Q: The target is the protein component of bacterial ribonuclease P: MSARQLVPLRGHAATEELVRRGKRWRDPSGRVQVIALPRAESPLLCYIVIVSRAICPRAVGRNRIRRLLRESLRKIANDHPELVAPYSAIALRWLAAAPVRECKRLRLGDVLPAVRAALQKPLSPQ

The starting design is a 70-residue minibinder: MRVKNPRATYAAGLRLLERAEPKIKRAISVTEEGNTITVTNSSDSDEAWEFRGELLLKIEEFDEEMEAQQ

Modelled complex:
């Protein structure tokens, strides 16, 4: 199965549709929320990554987590394309709050397992 | 986005936008008319599109929280 091309989600209607109509669930550990729309004709997978100030009050920490979320999604799309094949758009919202010092030290190994676990078991009750 | 508590939800949206970085504040506007909150991105910045998505999600959650408290 070929890797999907990931692009940032754009457009007023498209982003609102994801928020309003997307199916929502969390990974088993509750660290990440996925919001996703079913696959459309386009070969692209559109994405948004979300980290609020409540998770990390400093932008440097939030931006690191956003980067790790994007890297996680890209790695999963490359290594396990079946896990993203059902979707045309995905939002990943990080839920695990931490002090700025800890947010700045997060690594891919801290984020990727949660994202992968969420995509392996979609639509848990929430 | 149609909402059930437009004045309170609009105020929540403005508070979230006020805390954003200047680059985002210049690109994003939040307006309210009747029961509809509109969030507009005037840039082609991926960061602004991501913030708009976040803002839409949070104002929807705020509106739902307001309903649950009644």
């Amino acid at each position: 199965m070929s890797a999907r091309q990931l692009v940032p989600l754009r457009g007023h209607a498209a982003t609102e549709e994801l928020v309003r109509r997307g199916k929502r669930w969390r990974d088993p550990s509750g660290r990440v929320q996925v919001i996703a729309l079913p696959r459309a004709e386009s070969p692209l997978l559109c994405y948004i990554v979300i980290v609020s100030r409540a998770i990390c009050p400093r932008a440097v920490g939030r931006n690191r987590i956003r980067r790790l979320l994007r890297e996680s999604l890209r790695k999963i799309a490359n290594d396990h394309p079946e896990l993203v094949a059902p979707y045309s758009a995905i939002a990943l919202r990080w839920l695990a709050a931490a002090p700025v010092r800890e947010c700045k030290r997060l690594r891919l190994g801290d984020v990727l397992p949660a994202v992968r676990a969420a995509l392996q078991k979609p639509l848990s009750p929430q | 986005m149609r909402v059930k508590n437009p004045r309170a939800t609009y105020a929540a949206g403005l508070r979230l936008l006020e805390r954003a970085e200047p680059k985002i504040k210049r690109a994003i506007s939040v307006t309210e008319e009747g029961n509809t909150i509109t969030v507009t991105n005037s840039s082609d910045s991926d960061e602004a599109w991501e913030f708009r998505g976040e803002l839409l999600l949070k104002i929807e959650e705020f509106d739902e929280e307001m309903e649950a408290q009644q």

Where do they meet?

A: The binder's third helix lies against the target's V19, I35, I48 and I50, a hydrophobic patch bordered by arginines such as R24, R70 and R93. It also reaches the target's P8 to H12 stretch. All structures and outcomes here are computed predictions, with no measurement of binding behind them.

Q: What does D46→P/E50→D/E54→P/E61→D do to the binder?

A: It ranks far worse than the starting design, which remains the baseline. Originally, binder D46, E50 and E61 form salt bridges with target R10, R70 and R93 respectively, while E54 rests on target I50. The variant has no reliable pose. Prolines may disrupt the third helix and shorter acids may fall short of their partners, but these effects cannot be separated.

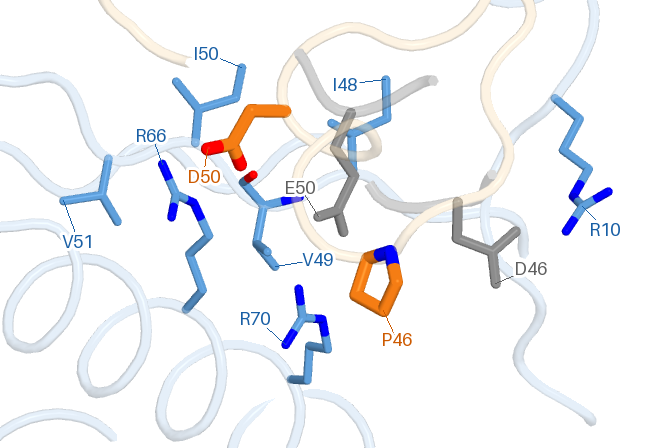
E50→D and D46→P overlaid on the earlier pose near target R10, I48 and R70, with old side chains gray, new ones orange and target residues blue. The close-ups each come from a single predicted structure, whose polar contacts are dashed; the discussion ignores those that don't recur across predictions.

Q: And D46→Y alone?

A: The calculation strongly disfavors it. The aspartate sits against target P8 and pairs with R10, whereas the tyrosine variant cannot be placed with confidence. A bulky ring may fit poorly there.

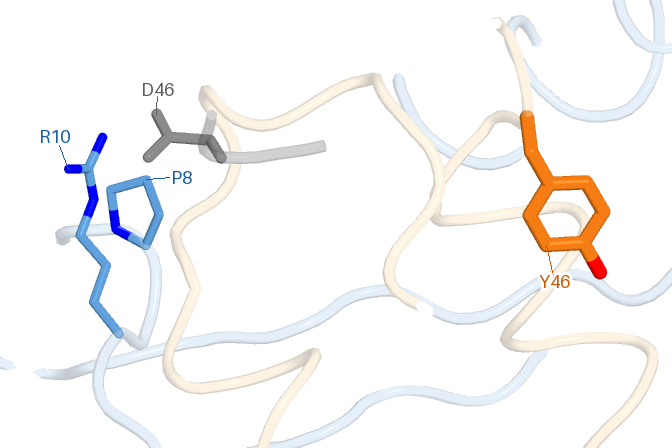
D46→Y overlaid on the earlier pose beside target P8 and R10.

Q: What about L57→K, further along that helix?

A: It is predicted to destabilize the complex greatly. The leucine nestles against target V19 and I35, and no dependable pose emerges with lysine. Putting a charge against those hydrophobic side chains is probably costly.

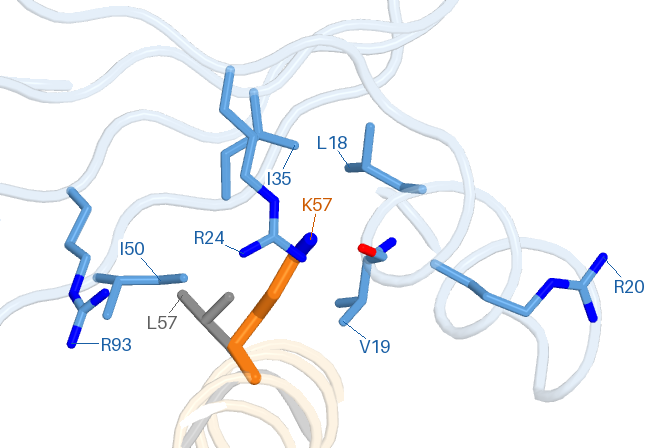
L57→K overlaid on the earlier pose near target V19, R24, I35 and R93.

Q: How does R19→Y/V39→I/E50→K/E60→N fare?

A: Far worse, with no trustworthy pose. In the baseline, binder R19 in the first helix contacts target R53, and binder V39 in the second strand grazes target H12. Binder E50 and E60 pair with target R70 and R24. Reversing one negative charge and removing the other plausibly suits this basic surface badly, though no mutation is isolated.

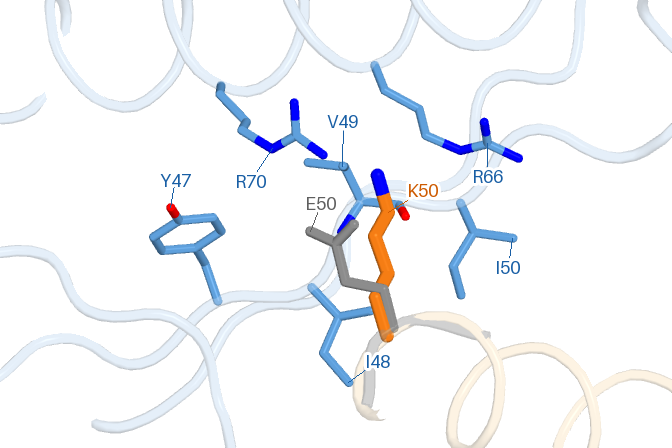
E50→K overlaid on the earlier pose near target I48, R66 and R70.

Q: What happens with N41→V in the second strand?

A: The modelled interaction gets stronger, and this becomes the baseline. Both residues make a backbone hydrogen bond to target H12. Elsewhere, binder D44 trades a backbone hydrogen bond to target R10 for a salt bridge, binder E54 gains contact with target S52, and binder R19 loses its packing against target R53. Valine's preference for strands may help, since the local contact does not explain the gain.

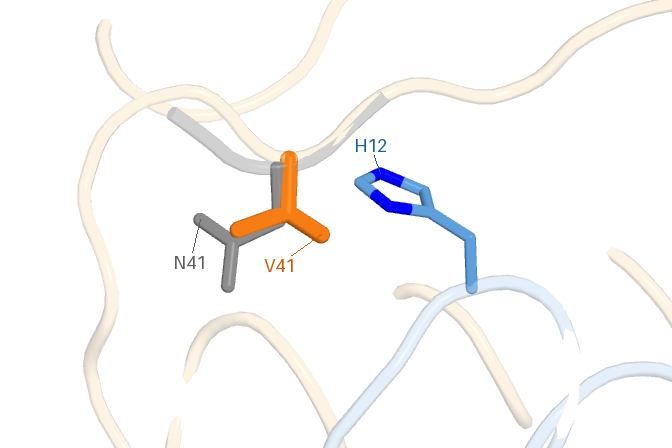
N41→V beside target H12.

Q: And M1→I/R52→I/G53→L/L57→Y?

A: It ranks far below the baseline, and its placement is uncertain. Before the change, binder M1 contacts target E16 and R20, while binder R52 hydrogen-bonds to target H12 and T15 and pairs with E16. An isoleucine side chain cannot make those polar links. Larger residues at binder positions 53 and 57 may also crowd the hydrophobic patch.

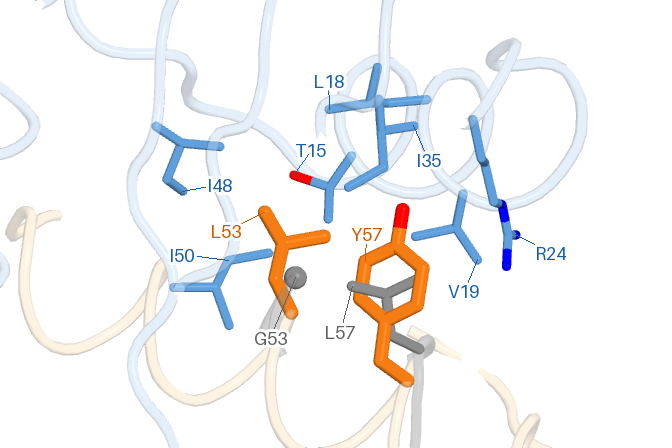
L57→Y and G53→L near target V19, I35, I48 and I50.

Q: What does G53→A do?

A: It is predicted to stabilize the complex and is carried forward. Glycine only skims target V19, I48 and I50, while alanine's methyl group settles against I48. It probably fills a small gap, and alanine also favors a helix more than glycine does.

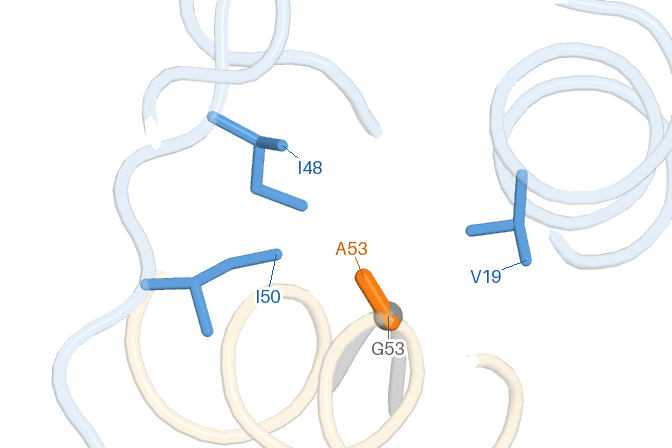
G53→A facing target V19, I48 and I50.

Q: How about R2→D/R19→E/R52→N/L57→Q?

A: The modelled interaction gets much weaker. Binder N52 hardly reaches target T15 and loses the arginine's bonds to H12, T15 and E16. Binder Q57 leaves target V19 and I35 for R24 and R93. Binder D2 gains a backbone hydrogen bond to target R20, and E19 keeps the one to target R53, but the salt bridge from binder E21 to target R62 disappears. Losses along the third helix may outweigh the gains.

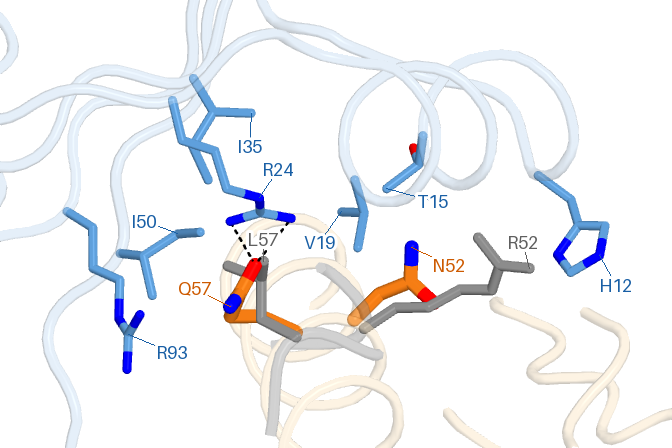
L57→Q and R52→N with target T15, V19, R24 and R93.

Q: And I37→V?

A: The ranking is essentially unchanged, so the baseline keeps isoleucine. Neither residue at this second-strand position touches the target consistently. Binder M1 loses its backbone hydrogen bond to target E16 at no apparent cost.

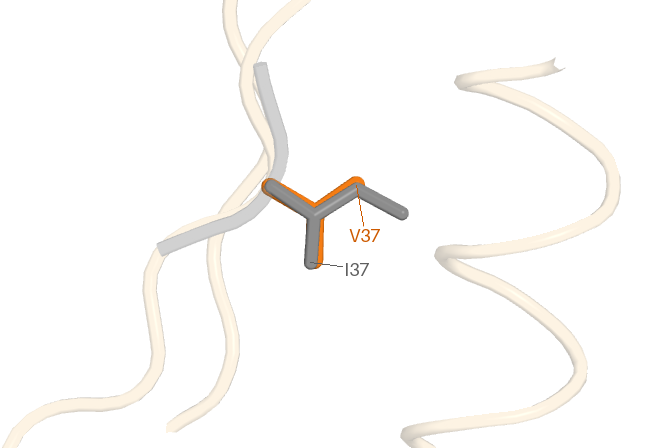
I37→V, with no target residue near enough to be drawn.

Q: What comes of D46→V/R52→Y/E54→D/K58→R, all in the third helix?

A: The calculation favors it, and all four mutations enter the baseline. Binder V46 stays against target P8 but gives up the R10 salt bridge. Binder Y52 lies against target H12 and T15 without the arginine's polar bonds. Binder D54 keeps contact with target I50 and S52 and adds a hydrogen bond to that serine, while position 58 loses its own. Binder E50 also gains a salt bridge to target R66, and binder V41 and A53 gain packing against target H12 and I50. This variant alone cannot assign the credit.

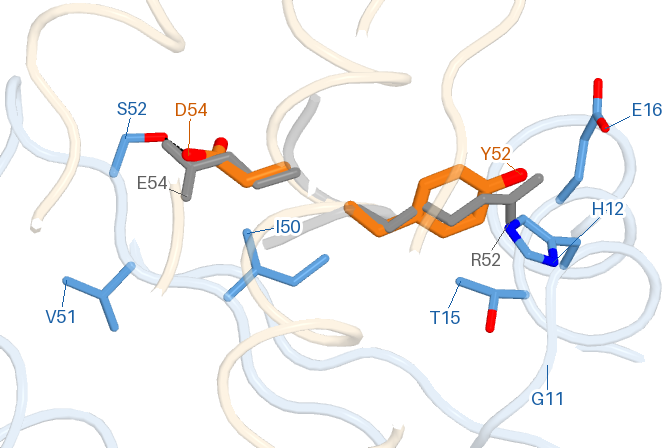
R52→Y and E54→D near target H12, T15, I50 and S52.

Q: What if D54→E restores the glutamate?

A: It ranks worse, so aspartate stays. Glutamate still touches target I50 and S52 but lacks the hydrogen bond to the serine, and binder M1 loses contact with target R20. With the charge unchanged, this suggests that the shorter side chain places its carboxylate better.

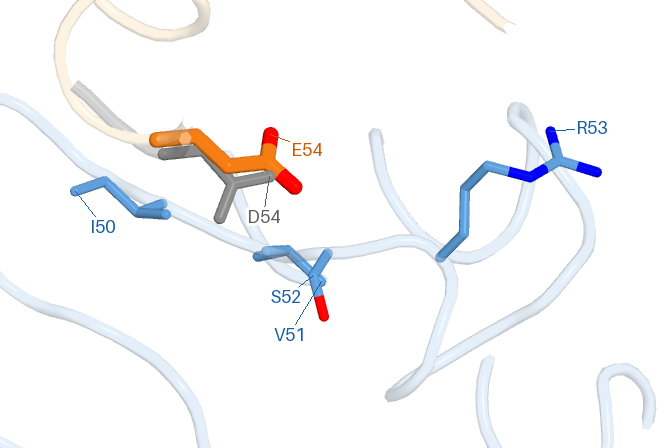
D54→E beside target I50 and S52.

Q: What about R19→G in the first helix?

A: It makes little difference and is not kept. The arginine leans on target R53, bringing like charges together, while glycine makes a backbone hydrogen bond to it. Lost packing and relieved repulsion may roughly cancel.

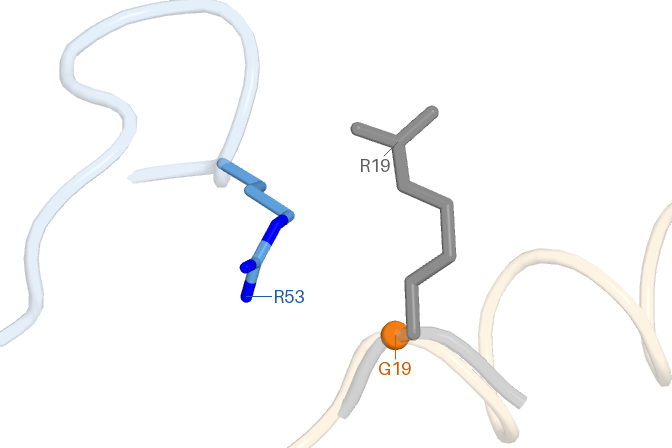
R19→G next to target R53.

Q: And E50→L/D54→Q/L56→R/E60→W?

A: This is heavily disfavored, and the model finds no convincing arrangement. It removes the acids that engage target R66, R70, S52 and R24. It also puts arginine where leucine rests against target E16 and V19. A more positive helix probably matches the basic surface poorly, though the individual contributions are unknown.

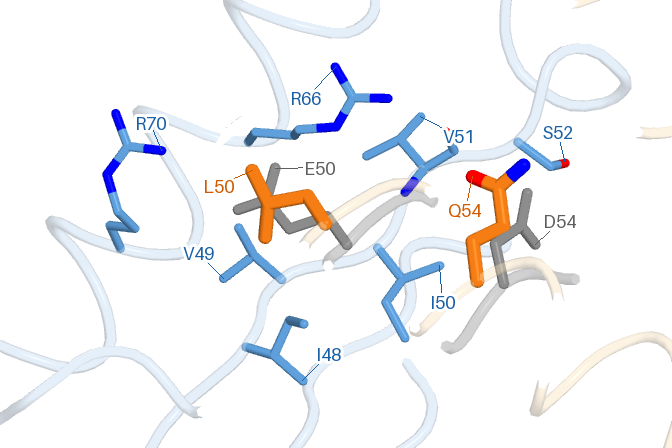
E50→L and D54→Q near target I50, S52, R66 and R70.

Q: What does the reversal V46→D show?

A: It ranks about level with the baseline, which retains valine. Aspartate keeps the contact with target P8 and restores the R10 salt bridge, and binder D44 gains a backbone hydrogen bond to that arginine. The bridge from position 46 thus seems dispensable here, and valine is unlikely to explain the earlier gain.

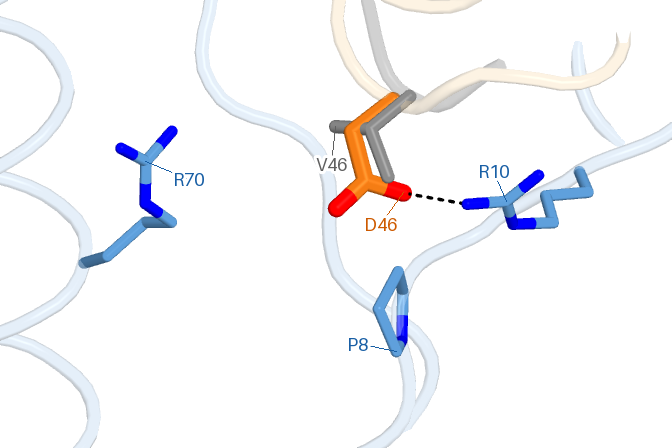
V46→D with target P8, R10 and R70.

Q: How does L57→T do?

A: The predicted interaction weakens sharply. Leucine touches target V19, I35 and R93, while threonine retains only R93. It seems too short and polar to cover the hydrophobic patch, and it is less suited to a helix.

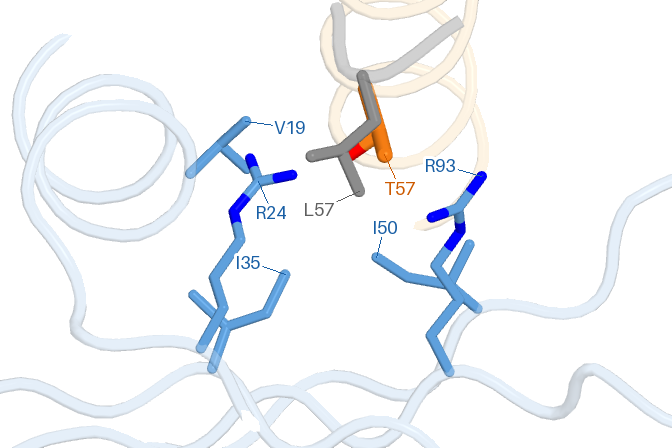
L57→T facing target V19, I35 and R93.

Q: And W49→T, in the same helix?

A: The calculation has no clear preference, so tryptophan stays. Its ring lies along target R10, G11 and H12, whereas threonine touches R10 and T15 and hydrogen-bonds to the G11 backbone. Binder Y52 gains a hydrogen bond to target H12 as binder V41 loses one, and binder D44 loses its salt bridge. The rearranged contacts appear to compensate for one another.

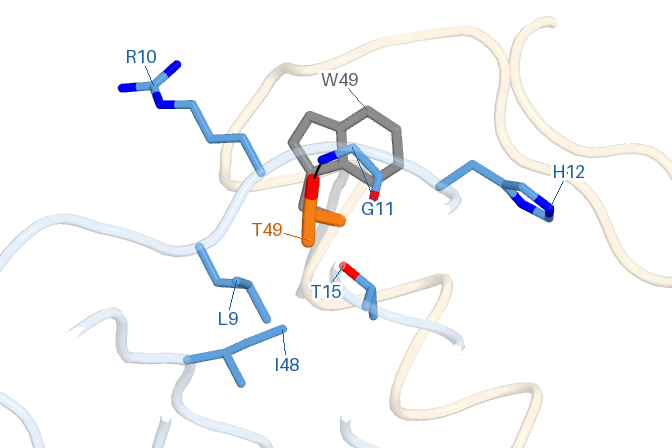
W49→T beside target R10, G11, H12 and T15.

Q: What happens with V41→S/W49→H/A53→D/R58→A?

A: It ranks far worse, and the binder sits differently. Binder S41 shifts from target H12 to R10, and binder H49 lies against target V7, P8 and R10. Binder D53 meets target P8 instead of I50, while A58 has no lasting contact. A charge in alanine's hydrophobic niche could drive the shift, but the other mutations may contribute.

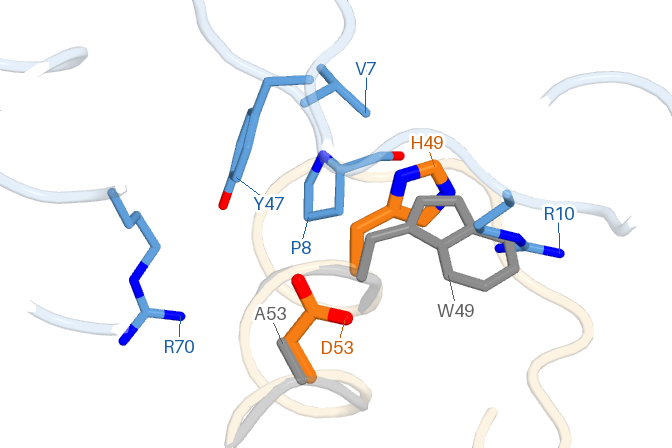
W49→H and A53→D near target V7, P8 and R10, with the old binder overlaid on the new pose.

Q: And E50→Q/L57→F/R58→Q/E61→R?

A: It is predicted to destabilize the complex. Binder F57 keeps leucine's contacts and adds target R24 and I50, while position 58 remains peripheral. However, binder Q50 loses the salt bridges to target R66 and R70, and binder R61 loses the one to R93 and approaches target R26, a like charge. The electrostatic losses probably exceed any benefit from the ring.

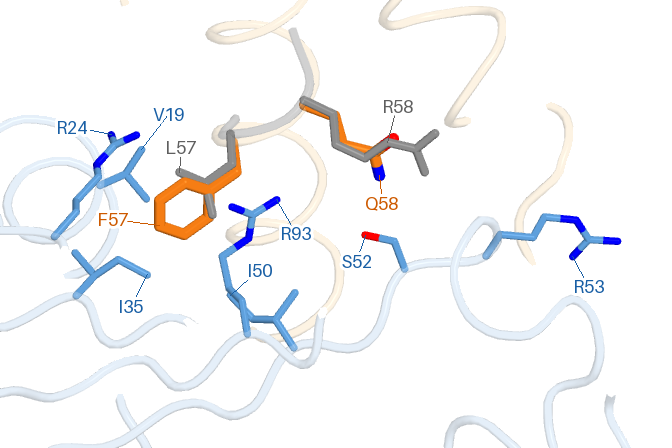
L57→F and R58→Q near target V19, I35, S52 and R93.

Q: What about D44→V, in the loop before the third helix?

A: The modelled interaction gets weaker, and the mutation is dropped. A backbone hydrogen bond replaces the salt bridge to target R10, and binder L56 loses contact with target V19. An acid seems useful here, although W49→T loses the same bridge without penalty, so loop shape may matter too.

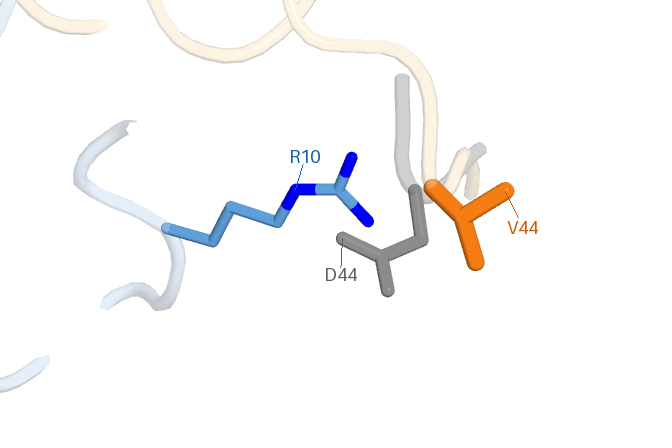
D44→V beside target R10.

Q: Which design ranks best overall?

A: The one carrying N41→V/D46→V/R52→Y/G53→A/E54→D/K58→R. It ranks far above the start and has a confidently predicted interface. Its sequence is: MRVKNPRATYAAGLRLLERAEPKIKRAISVTEEGNTITVTVSSDSVEAWEFYADLLLRIEEFDEEMEAQQ

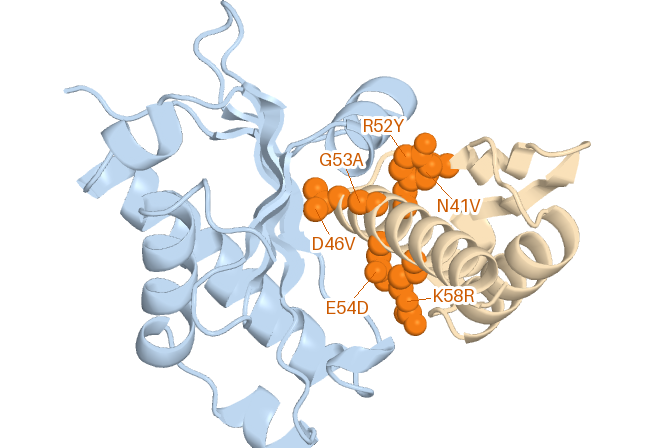
The whole final complex, with the target pale blue, the binder pale orange and side chains that differ from the start as orange spheres.

Q: So what does this target want from a binder?

A: The predictions favor a helix with a hydrophobic center and acidic edges. Binder A53, L56 and L57 cover the patch around target V19, I35 and I50, with alanine preferred over glycine at 53 and leucine strongly preferred over lysine or threonine at 57. Aspartate does better than glutamate at binder position 54, beside target S52, and valine does better than asparagine at strand position 41.

Around that center, binder D44, E50, E60 and E61 pair with target arginines, though support for the three glutamates comes only from combined mutations. Binder Y52 covers target H12 and T15, but its own contribution is untested. There is latitude in the binder for glycine at 19, valine at 37, aspartate at 46 and threonine at 49. The calculation disfavors tyrosine at 46 and valine at 44, along with variants that put prolines in the third helix, place bulk or charge at 53, or strip away the acids facing the target's arginines.